The target is a DUF3081 family protein from Gammaproteobacteria, or possibly one domain of it. Its site combines a helical face with neighbouring strands and loops, and the binder is an 89-residue minibinder with three helices.

Target sequence: MSLSQLNHDPKLDVMKALRVFNHVMDHGDKEGDVRHFMGLSASTDFDGYTMYLNSHHAKLTVFFHNKYQLEFAKAEELDEFYTLLDRVAEVM

Starting binder: PPASNATDAERIKIIRIFLDWLIYALEQGEVTEFALVLAEIVEKYAREVPIEDEEILRMLERFRELAEEHREEFEEVAREYRRRRAARQ

In silico complex, binder last:
């Protein structure tokens, strides 16, 4: 029901997340404007000023000027998201 | 899966978006991990995709000029990232 939000998490490797975002956008399975790869989905808004990288249960939103937001229901879902990032990074 | 690779047009859109972010950030002196990764990706795509759009070519030239001006800062960001990542292991 309720969602948790973080604007900073020391456990998030931001460089890894952005590299994974790019890999999903570059090689993922296309569904409309969204790309899917190994449990992650990547997209941008119409103007390209916001980047999205999501699992089923967690959402990373990246804004201009080096800012981001993580949305999740519980800590285990955020940890799952970080595991998915690692899995994609291993096959890049 | 190979049939789903991004097209040149999709990659060009990404290049333009990332160049907008980079030029703005670097003109403000904001050399961050975001900037380092975006620069890496832009240069990768610039090697792989034929760029014919004159505006994008001017943006790429401007970005490279700014990146050279901030070379030492980019090197420091990379060193700090490696340090932080090693400490987490």
């Amino acid at each position: 029901m309720s969602l948790s939000q973080l604007n900073h998490d020391p456990k998030l490797d931001v460089m890894k997340a952005l590299r994974v975002f790019n890999h999903v956008m570059d090689h993922g399975d296309k569904e409309g404007d969204v790309r899917h790869f190994m449990g992650l989905s990547a997209s941008t808004d119409f103007d390209g000023y916001t980047m999205y990288l999501n699992s089923h249960h967690a959402k990373l939103t990246v804004f201009f000027h080096n800012k981001y937001q993580l949305e999740f229901a519980k800590a285990e879902e955020l940890d799952e998201f970080y595991t998915l990032l690692d899995r994609v990074a291993e096959v890049m | 899966p190979p049939a789903s690779n991004a097209t040149d047009a999709e990659r060009i859109k990404i290049i333009r978006i990332f160049l907008d972010w980079l030029i703005y950030a670097l003109e403000q002196g904001e050399v961050t991990e975001f900037a380092l990764v975006l620069a890496e990706i832009v240069e990768k795509y610039a090697r792989e995709v034929p760029i014919e759009d004159e505006e994008i070519l001017r943006m790429l030239e401007r970005f490279r000029e700014l990146a050279e001006e901030h070379r030492e800062e980019f090197e420091e960001v990379a060193r700090e990232y490696r340090r932080r990542r090693a400490a987490r292991q």

All structures and binding outcomes here are computed, and none has been measured. Each design makes substitutions in the template, the best binder so far, and is compared with it.

## Design 1

Is Arg11Asn expected to enhance or reduce affinity?

Prediction: Reduce it, sharply. Arg11, in binder helix 1, forms a salt bridge with target Asp26, which short, neutral asparagine cannot reproduce. The variant cannot be placed reliably on the target, so its contacts are unknown.

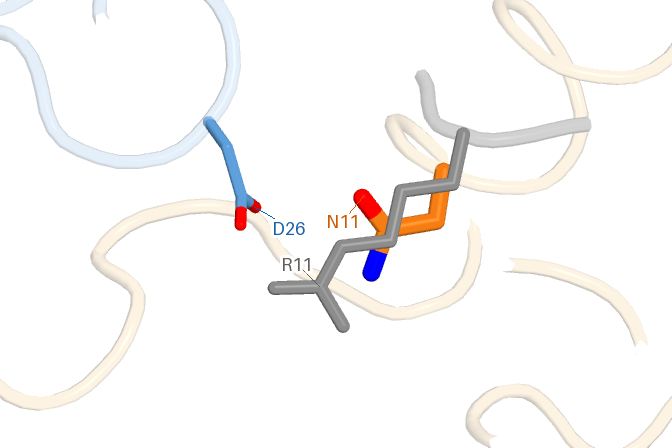
Arg11Asn beside target Asp26, with the old side chain gray, the new one orange and target residues blue. Dashes in these pictures mark polar contacts in a single prediction; the text goes by what most predictions agree on, which may be fewer bonds.

## Design 2

Does binding survive Trp21Tyr and Gln28Asn intact?

Prediction: Yes, essentially intact. In helix 1, tyrosine keeps tryptophan's packing against target Phe64 and adds His65, suggesting that either aromatic ring serves. Position 28 makes no lasting contact before or after. The template stays.

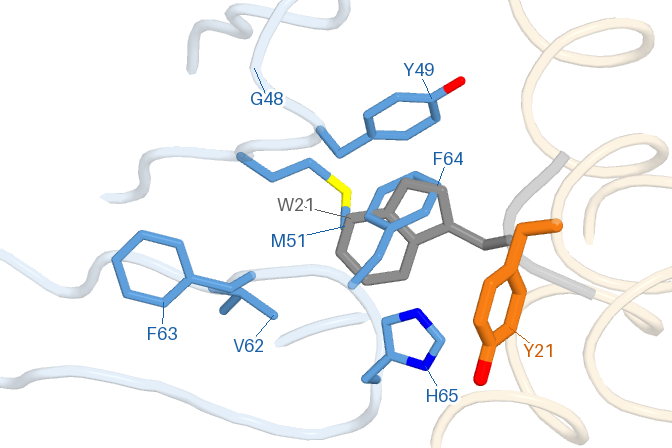
Trp21Tyr near target Phe64 and His65.

## Design 3

Is Tyr81Leu an upgrade?

Prediction: No, a large downgrade. Tyr81, in helix 3, hydrogen-bonds to target Asp13 and packs against Asp13 and Met15. Leucine retains only Met15. Lacking a hydroxyl and the ring's reach, it probably leaves this end of the site poorly anchored.

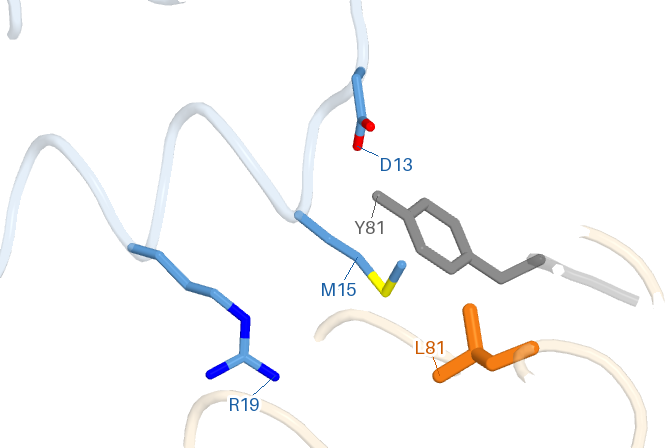
Tyr81Leu with target Asp13, Met15 and Arg19.

## Design 4

Should Leu36Tyr raise or lower affinity?

Prediction: Lower it, greatly. Leu36, in helix 2, rests against target Met15, whereas tyrosine finds no stable partner. Distant contacts with target Asp26 and His27 also go, so the bulkier ring may disturb how the binder sits.

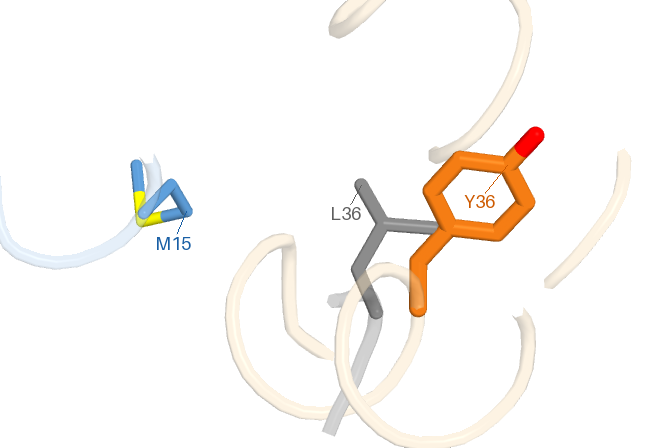
Leu36Tyr beside target Met15.

## Design 5

Does binding come through Ala6Leu and Phe18Leu intact?

Prediction: No, it weakens. Ala6, in the binder's opening loop, shares a backbone hydrogen bond with target Asp26; leucine keeps only the packing there. In helix 1, Leu18 hardly reaches target Met51, which phenylalanine packs against. Either loss could be responsible.

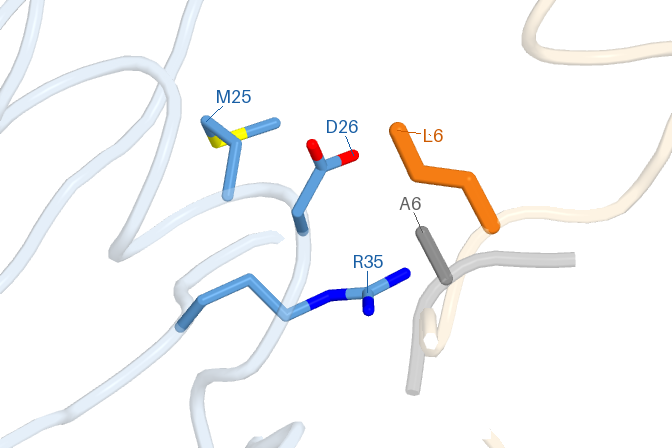
Ala6Leu with target Met25, Asp26 and Arg35.

## Design 6

Do Ser4Tyr and Glu10Asp make an upgrade?

Prediction: No, a downgrade. Loop position 4 keeps its backbone hydrogen bond to target Arg35 and gains packing against Asp29. Glu10, in helix 1, forms salt bridges with target Lys30 and Arg35, but the shorter aspartate holds only Arg35. Lost reach is a plausible cause, though the pairing prevents a firm assignment.

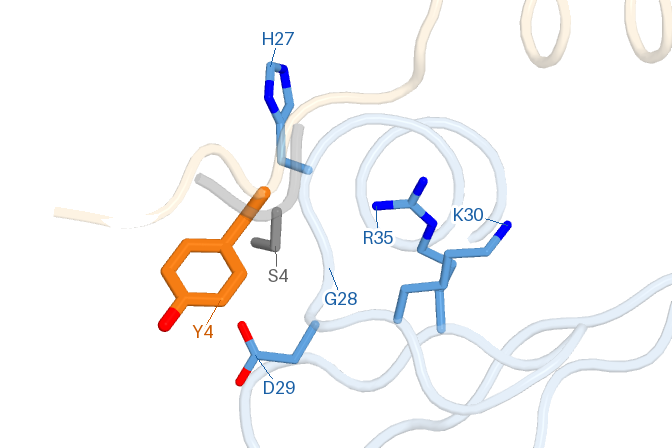
Ser4Tyr near target Asp29, Lys30 and Arg35.

## Design 7

Are Thr32Ala and Tyr45Phe expected to enhance or reduce affinity?

Prediction: Reduce it, markedly. Shrinking loop residue Thr32 nearly removes its contact with target Asn66. In helix 2, Phe45 packs against target Asn22 and Asp26 but lacks the hydroxyl that hydrogen-bonds to both. This polar patch may need a donor, although the alanine could also contribute.

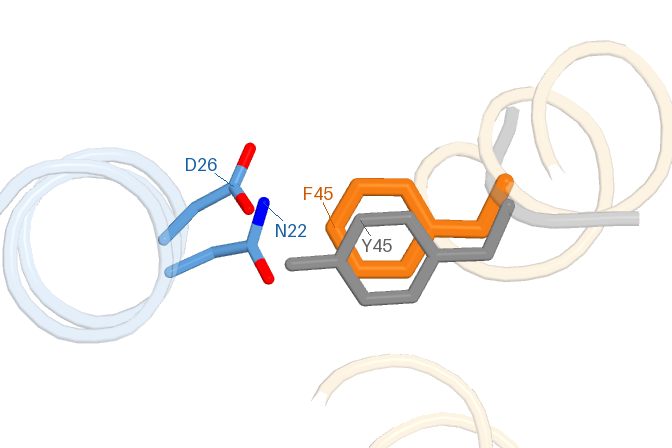
Tyr45Phe with target Asn22 and Asp26.

## Design 8

Does binding survive Arg11Asn with Arg88Ile?

Prediction: No, it weakens drastically. Asn11 gives up the salt bridge and only grazes target Asp26. Position 88, in helix 3, merely brushes the target around Pro10 with either side chain. Since Arg11Asn alone has a similar effect, it is the likelier cause.

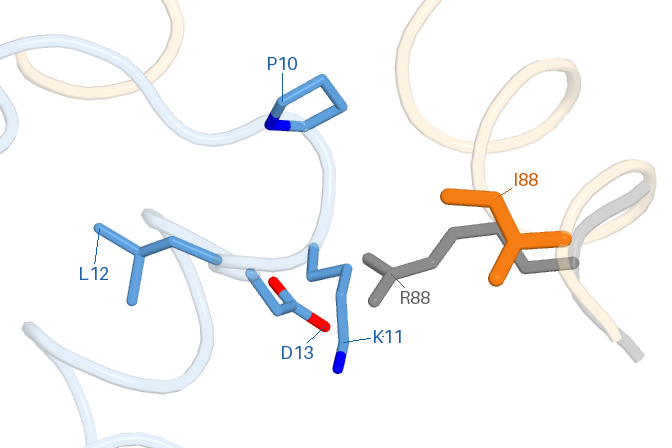
Arg88Ile near target Pro10 and Lys11.

## Design 9

Is Glu33Gln an upgrade?

Prediction: No, more of a sidegrade. Both side chains lie against target Met15 from helix 2, so the negative charge appears dispensable. The template is unchanged.

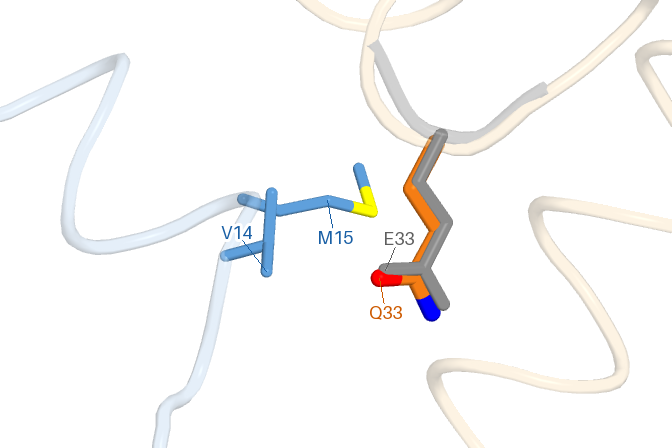
Glu33Gln beside target Val14 and Met15.

## Design 10

Should Glu33Leu and Phe34Tyr raise or lower affinity?

Prediction: Lower it. Leu33 still meets target Met15, and Tyr34, next along helix 2, keeps phenylalanine's packing against target Val14, Leu18, Val62 and Asn66. The contacts do not explain the decline, though a hydroxyl can be costly in a largely nonpolar pocket.

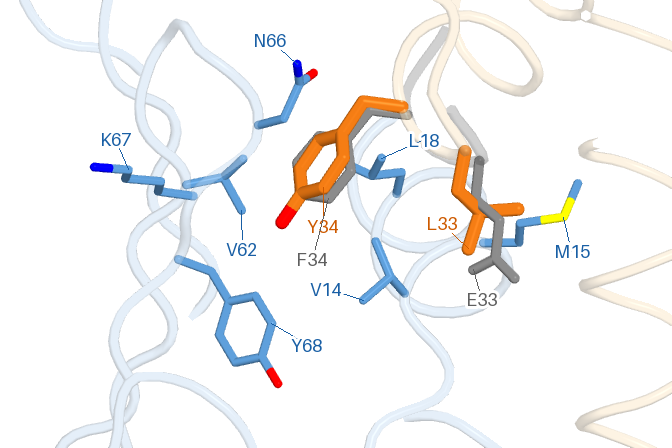
Phe34Tyr and Glu33Leu among target Val14, Met15, Leu18, Val62 and Asn66.

## Design 11

Does binding survive Phe34Trp and Tyr45Lys intact?

Prediction: Yes, and it improves. The larger Trp34 keeps phenylalanine's partners and extends to target Tyr68. Lys45 preserves the hydrogen bond to target Asn22 and replaces the one to Asp26 with a salt bridge, while binder Arg11 and Lys44 lose their bridges to Asp26. Fuller packing and charge pairing may both help, but neither is tested alone. This design becomes the template.

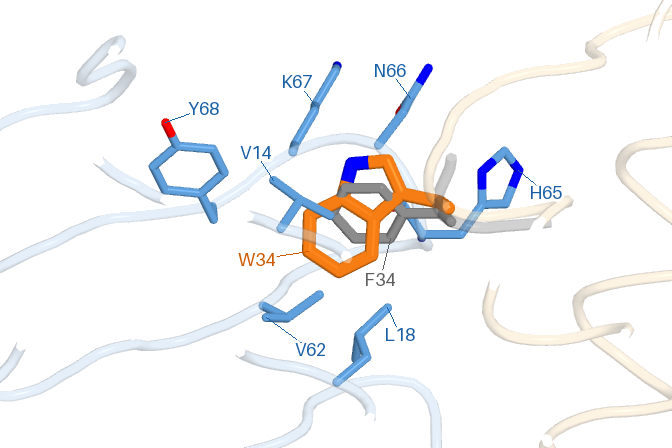
Phe34Trp among target Val14, Leu18, Val62, Asn66 and Tyr68.

## Design 12

Is Ala3Glu an upgrade?

Prediction: No, a sidegrade. Position 3, in the opening loop, has no persistent target contact with either residue, so the new charge probably faces solvent. The template keeps alanine.

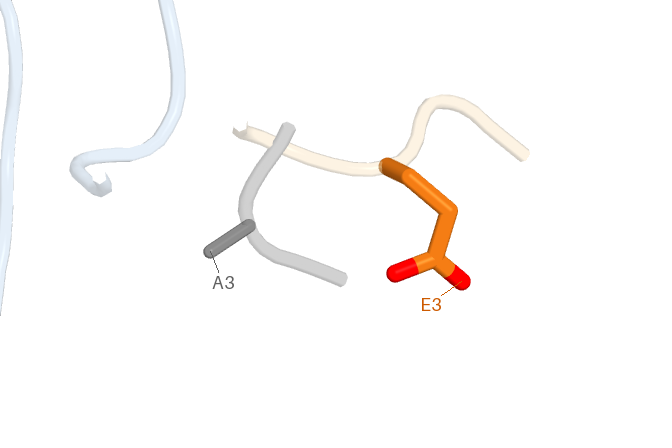
Ala3Glu, with the old binder overlaid on the new pose and no target residue near enough to draw.

## Design 13

Are Glu10Asp and Glu33Arg expected to enhance or reduce affinity?

Prediction: Reduce it. Asp10 again holds target Arg35 and loses Lys30. Arg33 packs against target Met15, which Glu33 only skims in this template, and the opening loop rearranges its hydrogen bonds. The echo of design 6 points to the shortened acid, without isolating it.

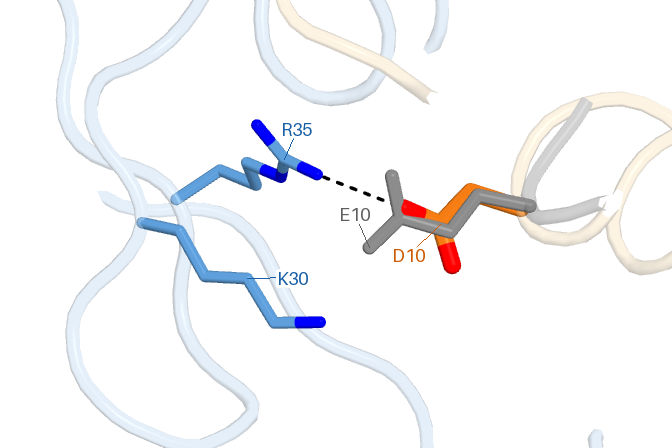
Glu10Asp with target Lys30 and Arg35.

## Design 14

Does binding come through Glu10Asn and Ile41Gln intact?

Prediction: No, it weakens severely. Neutral Asn10 exchanges the salt bridges to target Lys30 and Arg35 for a hydrogen bond to the Met25 backbone. In helix 2, Ile41 packs against target Leu18 and Asn22; glutamine leaves Leu18, touches Arg19 and hydrogen-bonds to Asn22. These new bonds apparently cannot repay the lost charge pairing and nonpolar packing.

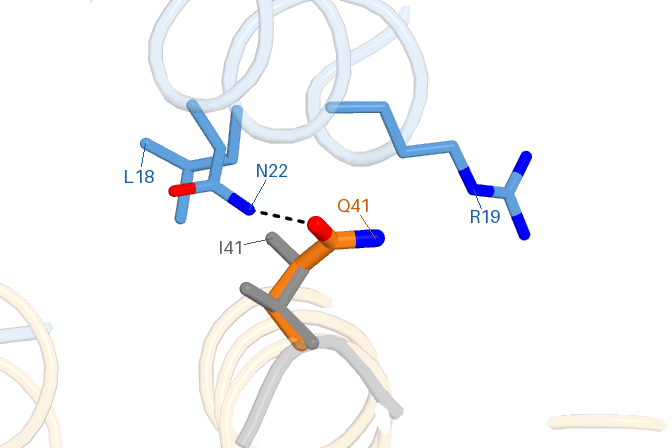
Ile41Gln with target Leu18, Arg19 and Asn22.

## Design 15

Do Glu10Pro and Tyr81Phe make an upgrade?

Prediction: No, a steep downgrade. Proline removes the salt bridges to target Lys30 and Arg35 and may distort helix 1. Phenylalanine lacks the hydroxyl that bonds to target Asp13. Neither new residue stays in contact, and the binder shifts position, perhaps because both anchors go together.

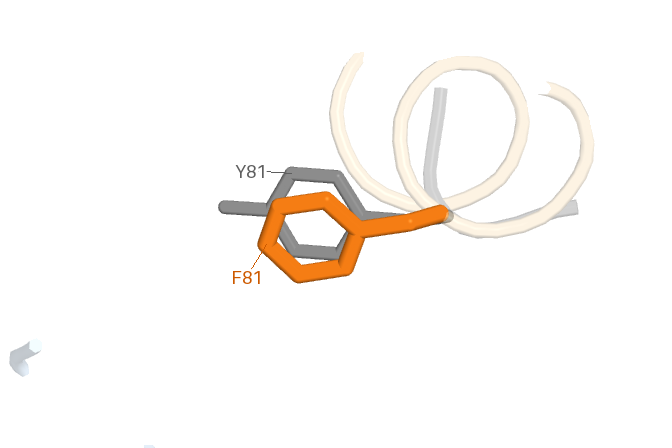
Tyr81Phe, with the old binder overlaid on the new pose and no target residue close enough to show.

## Design 16

Should Ile17Met raise or lower affinity?

Prediction: Raise it. Ile17, in helix 1, packs against target Gly48, while the longer, flexible methionine also reaches Phe21 and Thr44. Binder Lys13 gains hydrogen bonds to target Thr44 and the backbone of Asp45 and Phe46, though binder Phe18 leaves Met51. The unbranched chain probably fits this surface more closely. This design becomes the template.

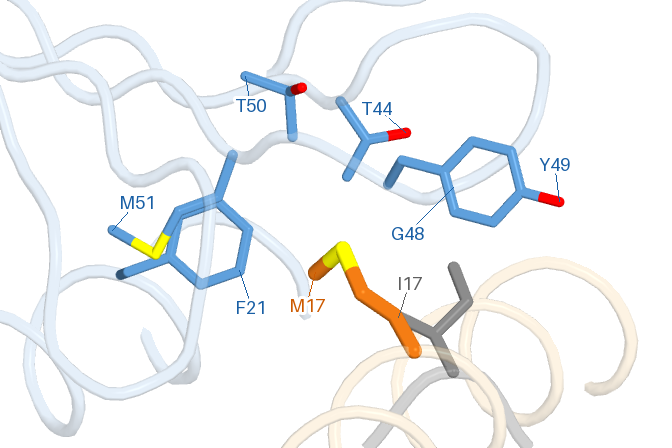
Ile17Met with target Phe21, Thr44 and Gly48.

## What this target wants

The best design overall is design 16, which carries Ile17Met, Phe34Trp and Tyr45Lys. It is predicted to bind better than the starting binder, with a confidently modelled interface.

Final binder: PPASNATDAERIKIIRMFLDWLIYALEQGEVTEWALVLAEIVEKKAREVPIEDEEILRMLERFRELAEEHREEFEEVAREYRRRRAARQ

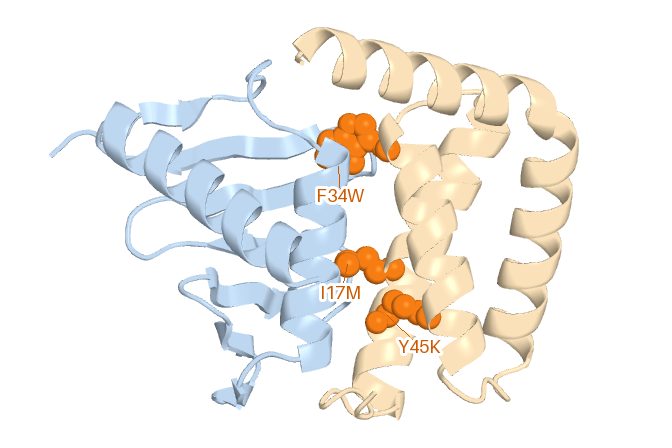
The final complex, with the target pale blue, the binder pale orange and side chains that differ from the start as orange spheres.

The predictions favor a well-filled nonpolar centre. On the binder, that means methionine at 17 reaching target Phe21, an aromatic at 21 against target Phe64, and tryptophan at 34 in the pocket around target Val14, Leu18 and Val62. Aliphatic residues suit positions 36 and 41, facing target Met15 and Leu18 respectively.

Around this centre, they favor polar partners of the right length: glutamate at 10 for target Lys30 and Arg35, lysine at 45 for target Asn22 and Asp26, and tyrosine at 81 for target Asp13. Binder Arg11 is worth keeping, although its salt bridge is absent from the final model. Binder positions 3 and 28 tolerate the changes tried, as does 33 with glutamine.

The clearest things to avoid, each predicted to be costly alone, are asparagine at 11, tyrosine at 36 and leucine at 81. Evidence from paired substitutions also argues against shortening or neutralizing Glu10, making position 41 polar, or leaving position 45 without a hydrogen-bond donor.